A nanobody against an Actinomycetes ester cyclase

The target, an ester cyclase from Actinomycetes (possibly one domain of it): MNLLEQKYERWNSRDFEGAAACYTEDGTHHDQTLGLTWTPKEFAEFTKLMFDVIPELRFEIVHSFQTDSYVAGELVMYGRFENDIGDVKATGKPLKVHVATFGEIRDGKIHRMTDYYNKLELTGEA

The starting binder, a nanobody: QVQLVESGGGLVQAEGSLRLSCLVSGDISEYAMYGWYRQAPGKQREFVARINGYGLLSYADSVRGRFTISKDNSKKTLYLQMGSLQPEDTAVYYCRLSSEEFYWGQGTQVTVSS

Here is the predicted structure of the unmutated complex.
């Protein structure tokens, strides 16, 4: 099981600390679409809040591969907002967000992970 | 280039109040996360409060109910309203922006006397 598969299995099981442990201690997670950066602990805290707002949130890995230095994959995020979060409204529509993700590996862990996706799929305007 | 400048620190008596400001300049993601951190003498820097990119607020347990984070987008200013201040709140307070990278201000000293 590669690092991407390990991380998302832990997230789907709501093991947020275990998912953060897939990163190096000084690692970073980047949302390229929104221009955001987190430490692994901060991203785990954010993801925990998102599971509260989207109780059926889950990720499916469509494709993944790993070399000694890189891990990458294509994911789909599923769910449904049960409550508004900021300016994102709970429309009742199911979410299906296609995500490309790329990670640099250092010492057998994710050192830098970057996500790319279409923001319109997240907001429901696609 | 992104710059953060804190102000509003000072000396205050216990149970008093202060409001910290952080002026933000530069080209910033509209989803950037804004936060306050603090570092007391001899201690590690610790989280105080955050507004994430969706407007959700988070607080450290030690300040919940006493501190309020807010921002004014028209003034490009982040605030920390600190109430019921205690000597253990004495620290250098830092503004942090999480956008495409992490950005830190230089800090402002808050000293709470007994």
């Amino acid at each position: 099981m590669n690092l991407l598969e390990q991380k998302y299995e832990r997230w789907n099981s709501r093991d947020f600390e275990g998912a953060a442990a897939c990163y190096t201690e000084d690692g970073t997670h980047h949302d390229q679409t929104l221009g955001l950066t987190w430490t692994p602990k901060e991203f785990a805290e954010f993801t925990k809040l998102m599971f509260d707002v989207i109780p059926e949130l889950r990720f499916e890995i469509v494709h993944s591969f790993q070399t000694d230095s890189y891990v990458a994959g294509e994911l789909v995020m599923y769910g449904r907002f049960e409550n508004d979060i900021g300016d994102v409204k709970a429309t009742g529509k199911p979410l299906k967000v296609h995500v490309a993700t790329f990670g640099e590996i250092r010492d057998g862990k994710i050192h830098r992970m970057t996500d790319y996706y279409n923001k319109l799929e997240l907001t429901g305007e696609a | 280039q992104v710059q953060l400048v804190e102000s509003g620190g000072g000396l205050v008596q216990a149970e008093g109040s202060l409001r910290l400001s952080c002026l933000v300049s530069g080209d910033i993601s509209e989803y950037a996360m804004y936060g306050w951190y603090r570092q007391a003498p001899g201690k590690q820097r610790e989280f105080v409060a955050r507004i994430n990119g969706y407007g959700l607020l988070s607080y450290a347990d030690s300040v919940r109910g006493r501190f309020t984070i807010s921002k004014d987008n028209s003034k490009k200013t982040l605030y920390l309203q600190m109430g019921s201040l205690q000597p253990e709140d004495t620290a250098v307070y830092y503004c942090r922006l999480s956008s495409e990278e992490f950005y830190w201000g230089q800090g402002t000293q808050v000293t709470v006397s007994s």

The site on the target spans strand residues T28 and G35 to W38, helix residues E42, E45, F46, L49 and K119, and loop residues L34, T39 and I85 to V88. Numbering is sequential along each chain, with no antibody scheme. All structures and binding outcomes here are computed, and none is measured. Each round swaps binder residues in the parent, the best design so far.

What comes of L to V at position 56 with S to G at position 99? In CDR2, L56 rests against target I85, while S99 in CDR3 hydrogen-bonds through its backbone to target T37. Predicted binding is stronger, and both swaps enter the parent. V56 now meets target L49, and G99 keeps the backbone bonds, which need no side chain. Neither swap can take the credit alone.

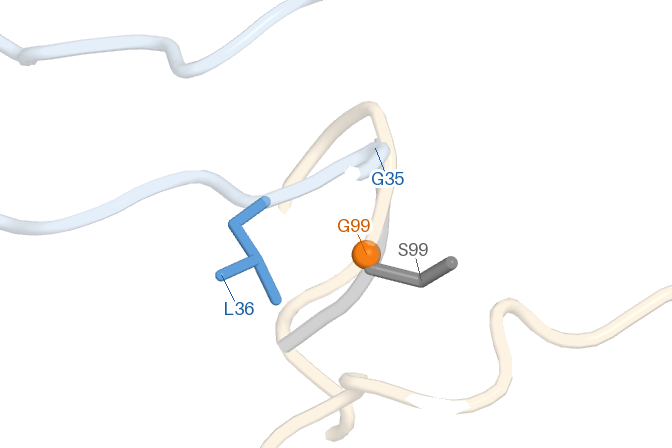
S to G at position 99 near target G35 and L36, with old side chains gray, new ones orange and target residues blue. Here and below, any dashes link polar atoms that lie close in one sampled model; the text goes by what most predictions agree on, which may be fewer bonds.

How does the binder fare with R to N at position 96 and F to L at position 102, both in CDR3? R96 forms a salt bridge with target E42, and F102 lies against target T28, T37, W38 and T39. It is far less likely to bind, by the model, and no reliable pose emerges. Losing the charge pair, the ring's broad contact, or both could explain this.

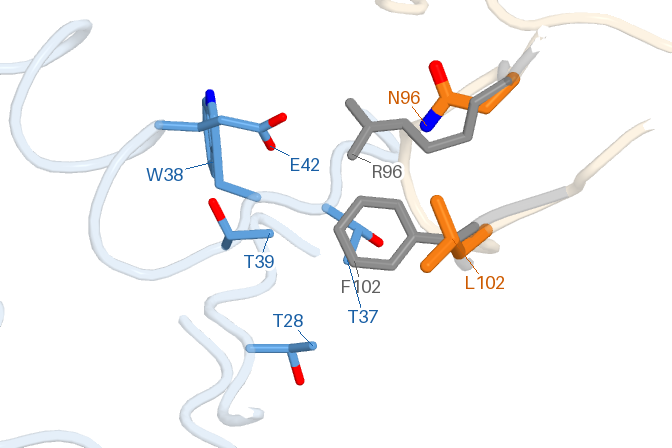
R to N at position 96 and F to L at position 102, overlaid on the parent's pose, with target T37, W38 and E42.

What about R to P at position 96 alone, where the arginine pairs with target E42? The swap is computed to be highly unfavorable, leaving the binder's placement uncertain. The salt bridge probably matters, though proline may also distort the backbone.

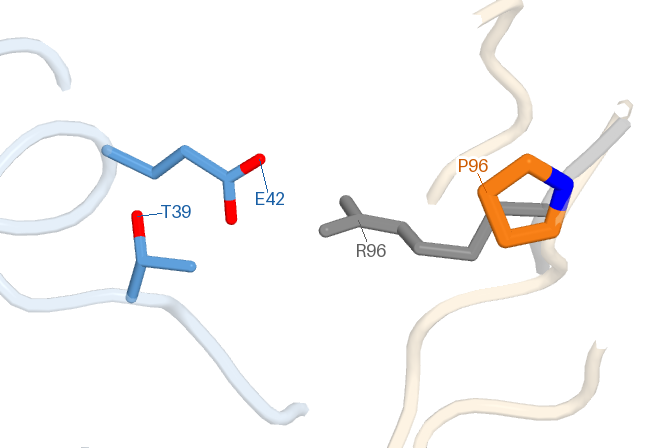
R to P at position 96, overlaid on the parent's pose, with target T39 and E42.

What follows from E to N at position 100 and E to Y at position 101? In CDR3, E100 makes backbone hydrogen bonds to target G35 and T37, while E101 bonds to target T37 and forms a salt bridge with target R112. Predicted binding is about the same, so the parent stays. N100 keeps the backbone bonds and Y101 only grazes target T37, suggesting that neither negative charge is essential.

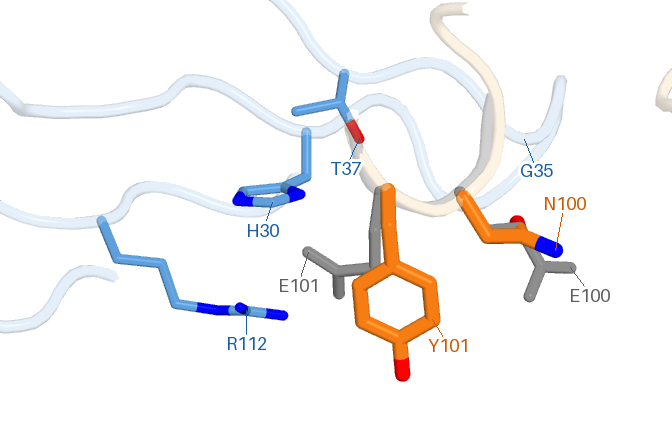
E to N at position 100 and E to Y at position 101, with target G35, T37 and R112.

How does R to V at position 50 turn out? This CDR2 arginine forms salt bridges with target E42 and E45. Predicted binding is much weaker, and the model settles on no dependable pose. A short, neutral valine presumably cannot reach or balance those acidic helix residues.

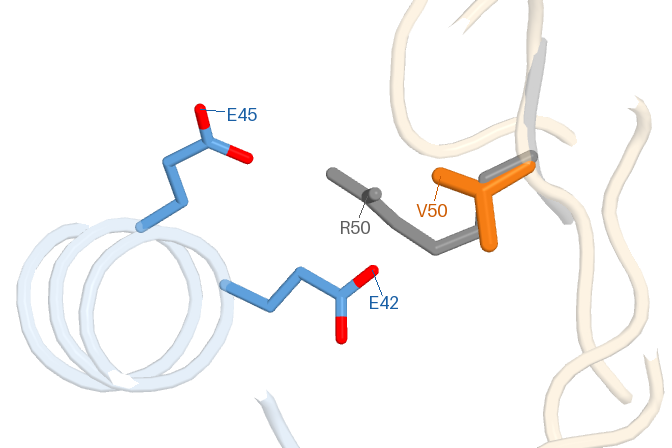
R to V at position 50, overlaid on the parent's pose, with target E42 and E45.

What happens with Y to D at position 31, where the CDR1 tyrosine sits against target L34 and L36? The variant is much less likely to bind, by the model, and cannot be placed with confidence. A small, charged side chain is probably a poor partner for these leucines.

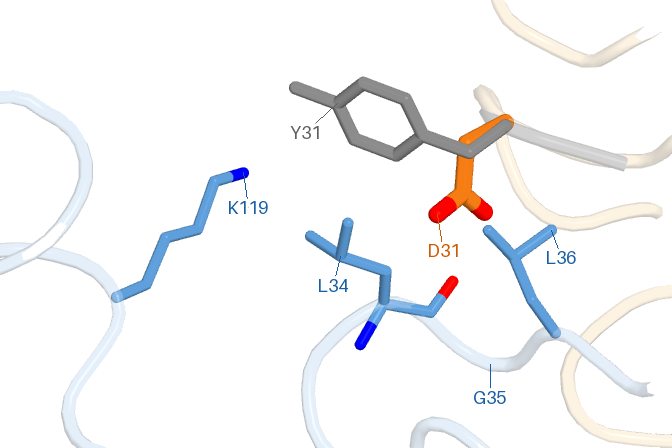
Y to D at position 31, overlaid on the parent's pose, with target L34, L36 and K119.

What is the effect of G to S at position 99, whose backbone bonds to target T37? The swap is computed to be roughly neutral and is not kept. Serine makes the same bonds, though binder E101 loses its own to target T37. Glycine alone therefore seems not to explain the first round's gain.

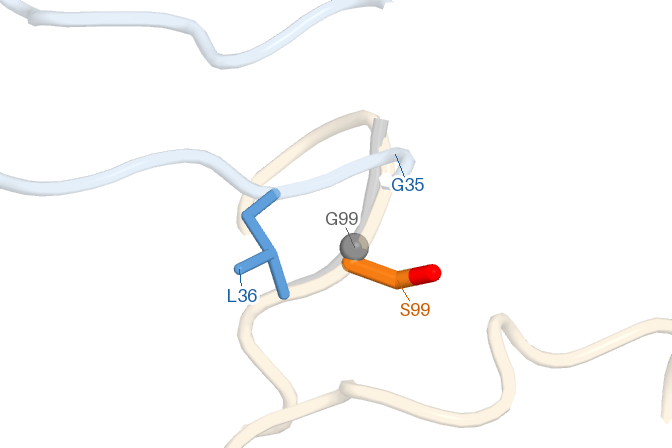
G to S at position 99, with target G35 and L36.

How do Y to F at position 31 and E to L at position 100 fare? Y31 touches target L34 and L36, and E100 bonds to target G35 and T37. Predicted binding hardly changes, and the parent stands. F31 covers the same leucines, so the ring appears to matter more than its hydroxyl here. L100 keeps the backbone bonds and adds one to target H30, while binder E30 pairs with target K119.

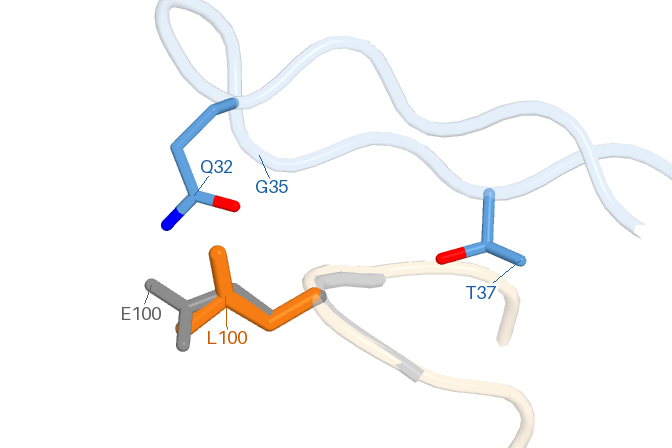
E to L at position 100, with target Q32, G35 and T37.

What results from Y to F at position 54 with V to L at position 56? In CDR2, Y54 contacts target F46, I85 and V88, and V56 contacts target L49. The variant is about as likely to bind as the parent, by the model, and is set aside. F54 retains target F46 and I85, and L56 still meets target L49. This hydrophobic patch seems to accept either pair, which leaves the first round's gain unexplained.

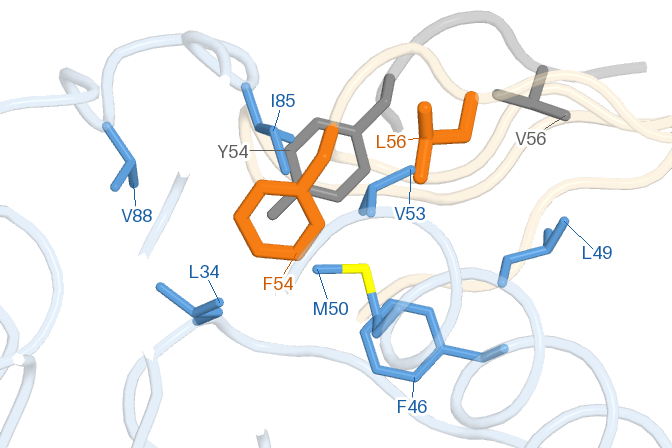
Y to F at position 54 and V to L at position 56, with target F46, L49, I85 and V88.

What about Y to L at position 54 with F to Q at position 102? Y54 lies on target F46, I85 and V88, and F102 on target T28 and T37 to T39. Together they are computed to be very unfavorable, with no trustworthy pose. Hydrophobic contact may be lost at either position, and the two effects cannot be separated.

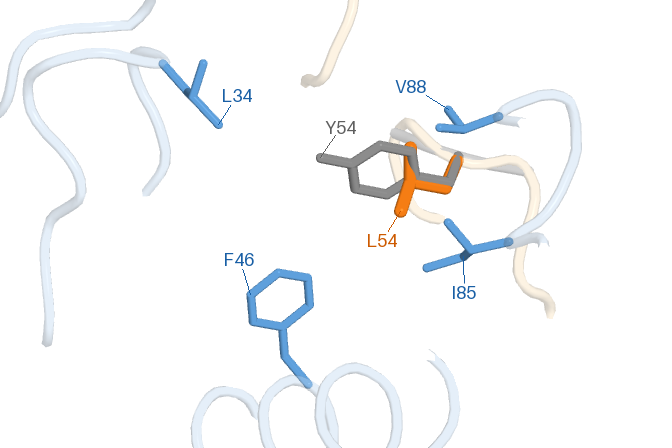
Y to L at position 54, overlaid on the parent's pose, with target F46, I85 and V88.

What does S to N at position 98 do? This CDR3 serine only brushes target L36 and T37. Predicted binding is stronger, and the variant becomes the parent. N98 hydrogen-bonds to the backbone of target T37 and to target E42, so its longer amide probably links strand and helix in a way serine cannot. Binder M33 also shifts from target W38 to E42.

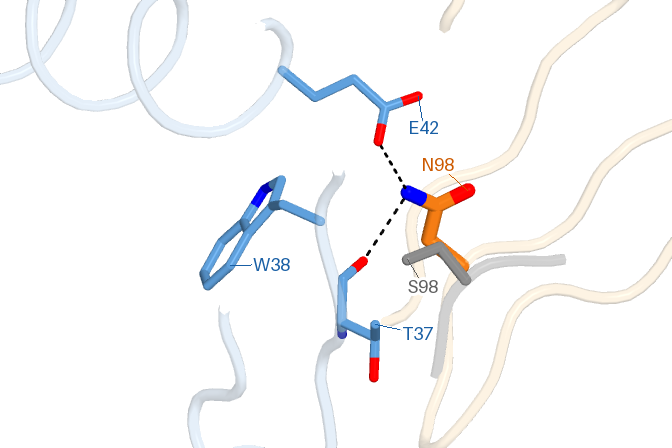
S to N at position 98, with target T37, W38 and E42.

How do N to Y at position 52 and Y to F at position 54 work out? In CDR2, N52 hardly reaches target L49, while Y54 rests on target F46 and I85. The pair is computed to be favorable, and both swaps carry forward. Y52 nestles against target W38, F46 and L49, and F54 adds a backbone hydrogen bond to target D87. Filling that hydrophobic patch is a plausible reason, though the swaps share the result.

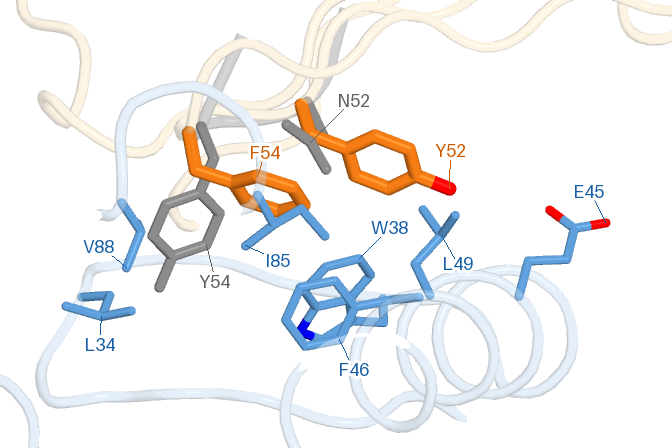
N to Y at position 52 and Y to F at position 54, with target W38, F46, L49 and I85.

What comes of F to Y at position 54 with E to Y at position 101? F54 touches target F46 and I85 and bonds to target D87, while E101 just skims target T37. Predicted binding is weaker. Y54 keeps the bond but trades target F46 and I85 for V88, and Y101 remains peripheral. The altered packing may be responsible, but neither swap is isolated.

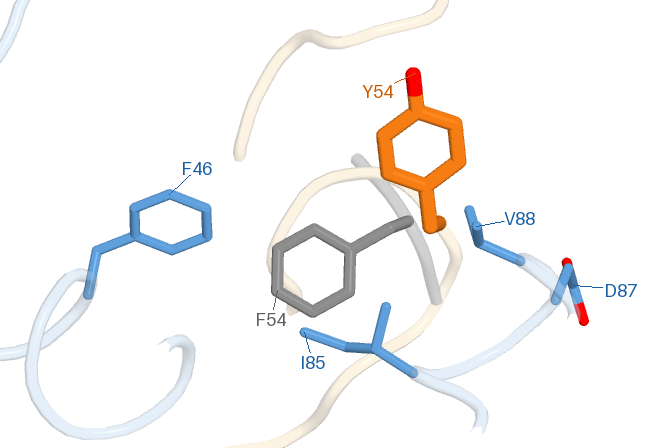
F to Y at position 54, with target F46, I85, D87 and V88.

How does N to H at position 98 fare, where asparagine hydrogen-bonds to target T37 and E42? The binder is far less likely to bind, by the model. H98 keeps the bond to target T37 and presses against target W38 and E42, but no longer hydrogen-bonds to E42. Since serine also lacks that bond, the ring's bulk may add to the cost.

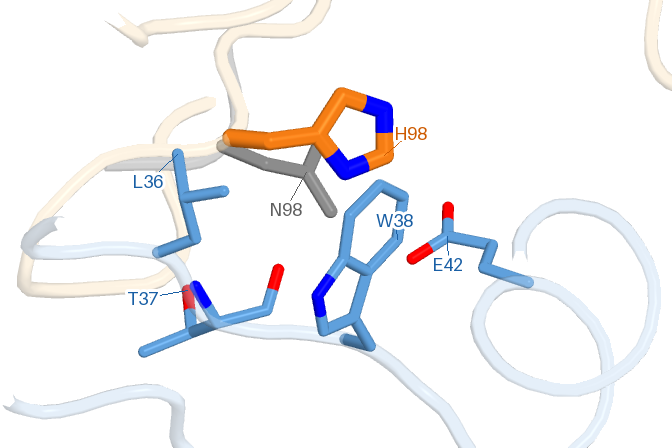
N to H at position 98, with target T37, W38 and E42.

What happens with Y to T at position 52, where the ring contacts target W38, F46 and L49? The swap is computed to be unfavorable. T52 makes no consistent contact with the target and is probably too short to reach the patch.

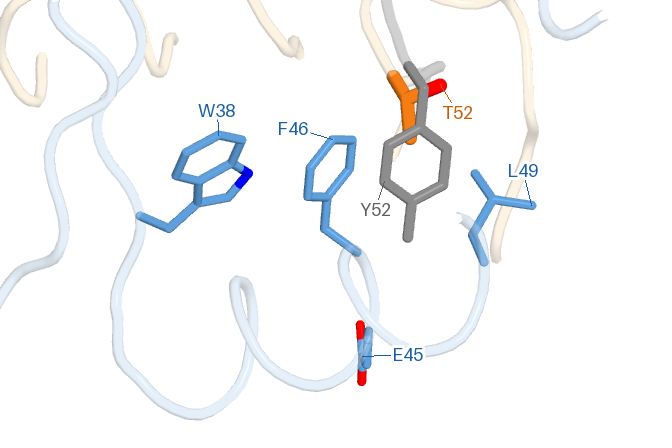
Y to T at position 52, with target W38, F46 and L49.

What follows from Y to L at position 52 with G to E at position 99? Y52 sits against target W38, F46 and L49, and G99 bonds to target T37. Predicted binding is weaker than the parent's. L52 reaches target W38 and F46 but misses L49, while E99 preserves the backbone bonds. Reduced packing could be the cause, though the new charge may contribute.

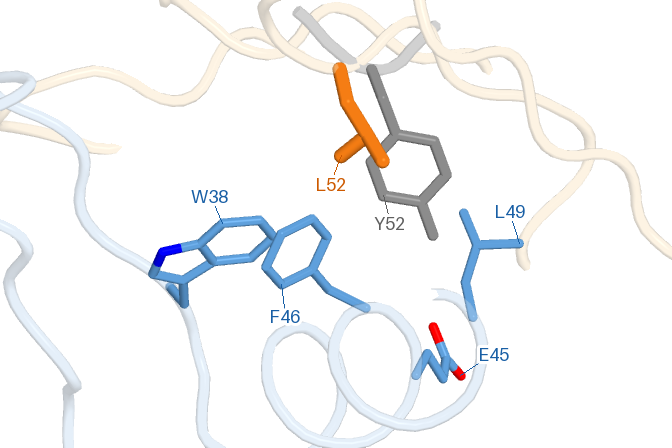
Y to L at position 52, with target W38, F46 and L49.

What is the effect of F to M at position 102, which lies across target T28, T37, W38 and T39? The variant is more likely to bind, by the model, and becomes the parent. M102 keeps all but target T28, and binder S29 moves its hydrogen bond from the backbone of target L34 to that of G35. A flexible side chain may fit better, but the contacts do not clearly explain the gain.

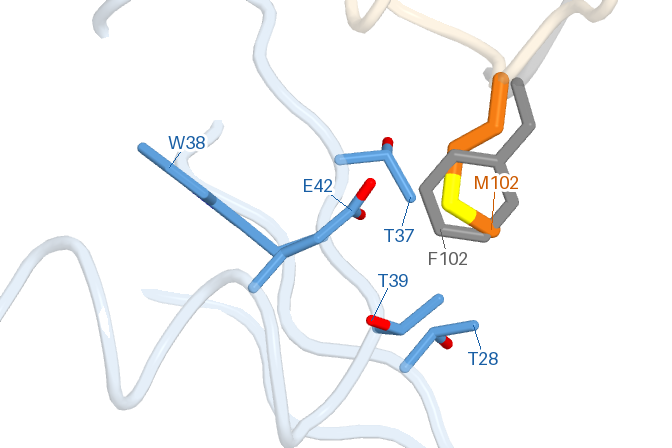
F to M at position 102, with target T28, T37, W38 and T39.

How do Y to F at position 31 and G to H at position 99 turn out? Y31 now touches target L34 and K119, hydrogen-bonding to the lysine, and G99 pairs with the backbone of target T37. The combination is computed to be unfavorable. F31 keeps the packing without the bond, H99 loses target T37, and binder N98 loses its bonds to target T37 and E42. Because F31 was tolerated earlier, histidine disturbing CDR3 is the likelier cause, though this is unproven.

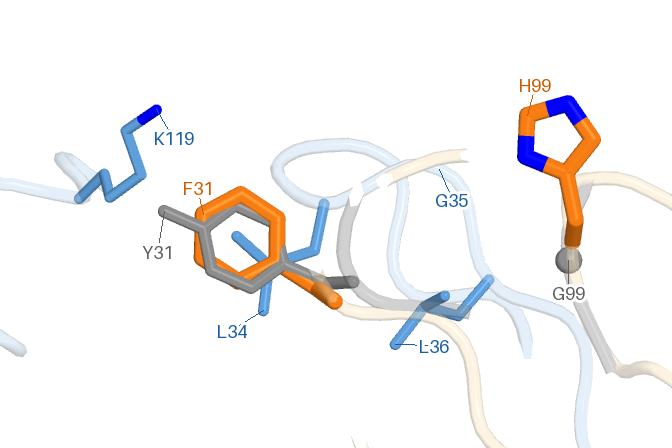
Y to F at position 31 and G to H at position 99, with target L34, G35 and K119.

What does Y to L at position 52 do by itself, with the tyrosine now against target F46 and L49? Predicted binding is weaker, so the parent stays. L52 touches the same residues, so contact partners alone do not explain the loss. A broad aromatic ring may simply cover them better.

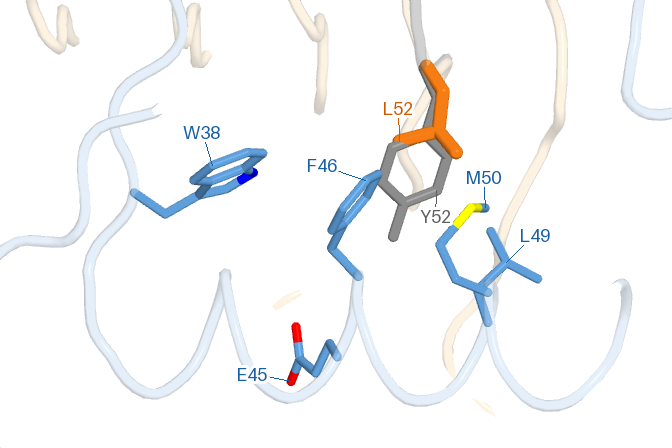
Y to L at position 52, with target W38, F46 and L49.

The best design overall is the parent from round 17: QVQLVESGGGLVQAEGSLRLSCLVSGDISEYAMYGWYRQAPGKQREFVARIYGFGVLSYADSVRGRFTISKDNSKKTLYLQMGSLQPEDTAVYYCRLNGEEMYWGQGTQVTVSS

It carries N to Y at position 52, Y to F at position 54, L to V at position 56, S to N at position 98, S to G at position 99 and F to M at position 102. Its predicted binding is far stronger than the starting binder's, and its interface is modelled with confidence.

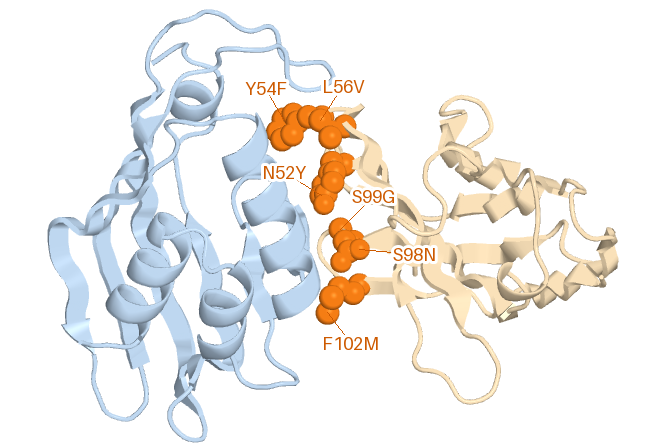
The whole final complex, with the target pale blue, the binder pale orange and side chains that differ from the start as orange spheres.

The predictions favor a binder that meets the acidic target residues E42 and E45 with R96 and R50, and links target T37 to E42 with a compact amide at position 98. They favor aromatic rings at binder position 31, beside target L34, and position 52, against target F46 and L49. F54 bonds through its backbone to target D87, valine or leucine appears to suit position 56, and methionine is preferred at position 102, over target T37 to T39. Binder positions 99 and 100 hold target T37 and G35 mainly through the backbone, with glycine or serine accepted at 99 and varied side chains at 100.

The same predictions argue against removing either arginine, placing aspartate at position 31, shrinking the ring at position 52 or putting histidine at position 98. Larger residues at 99, leucine at 54, and leucine or glutamine at 102 also call for caution, although they appear only alongside other swaps.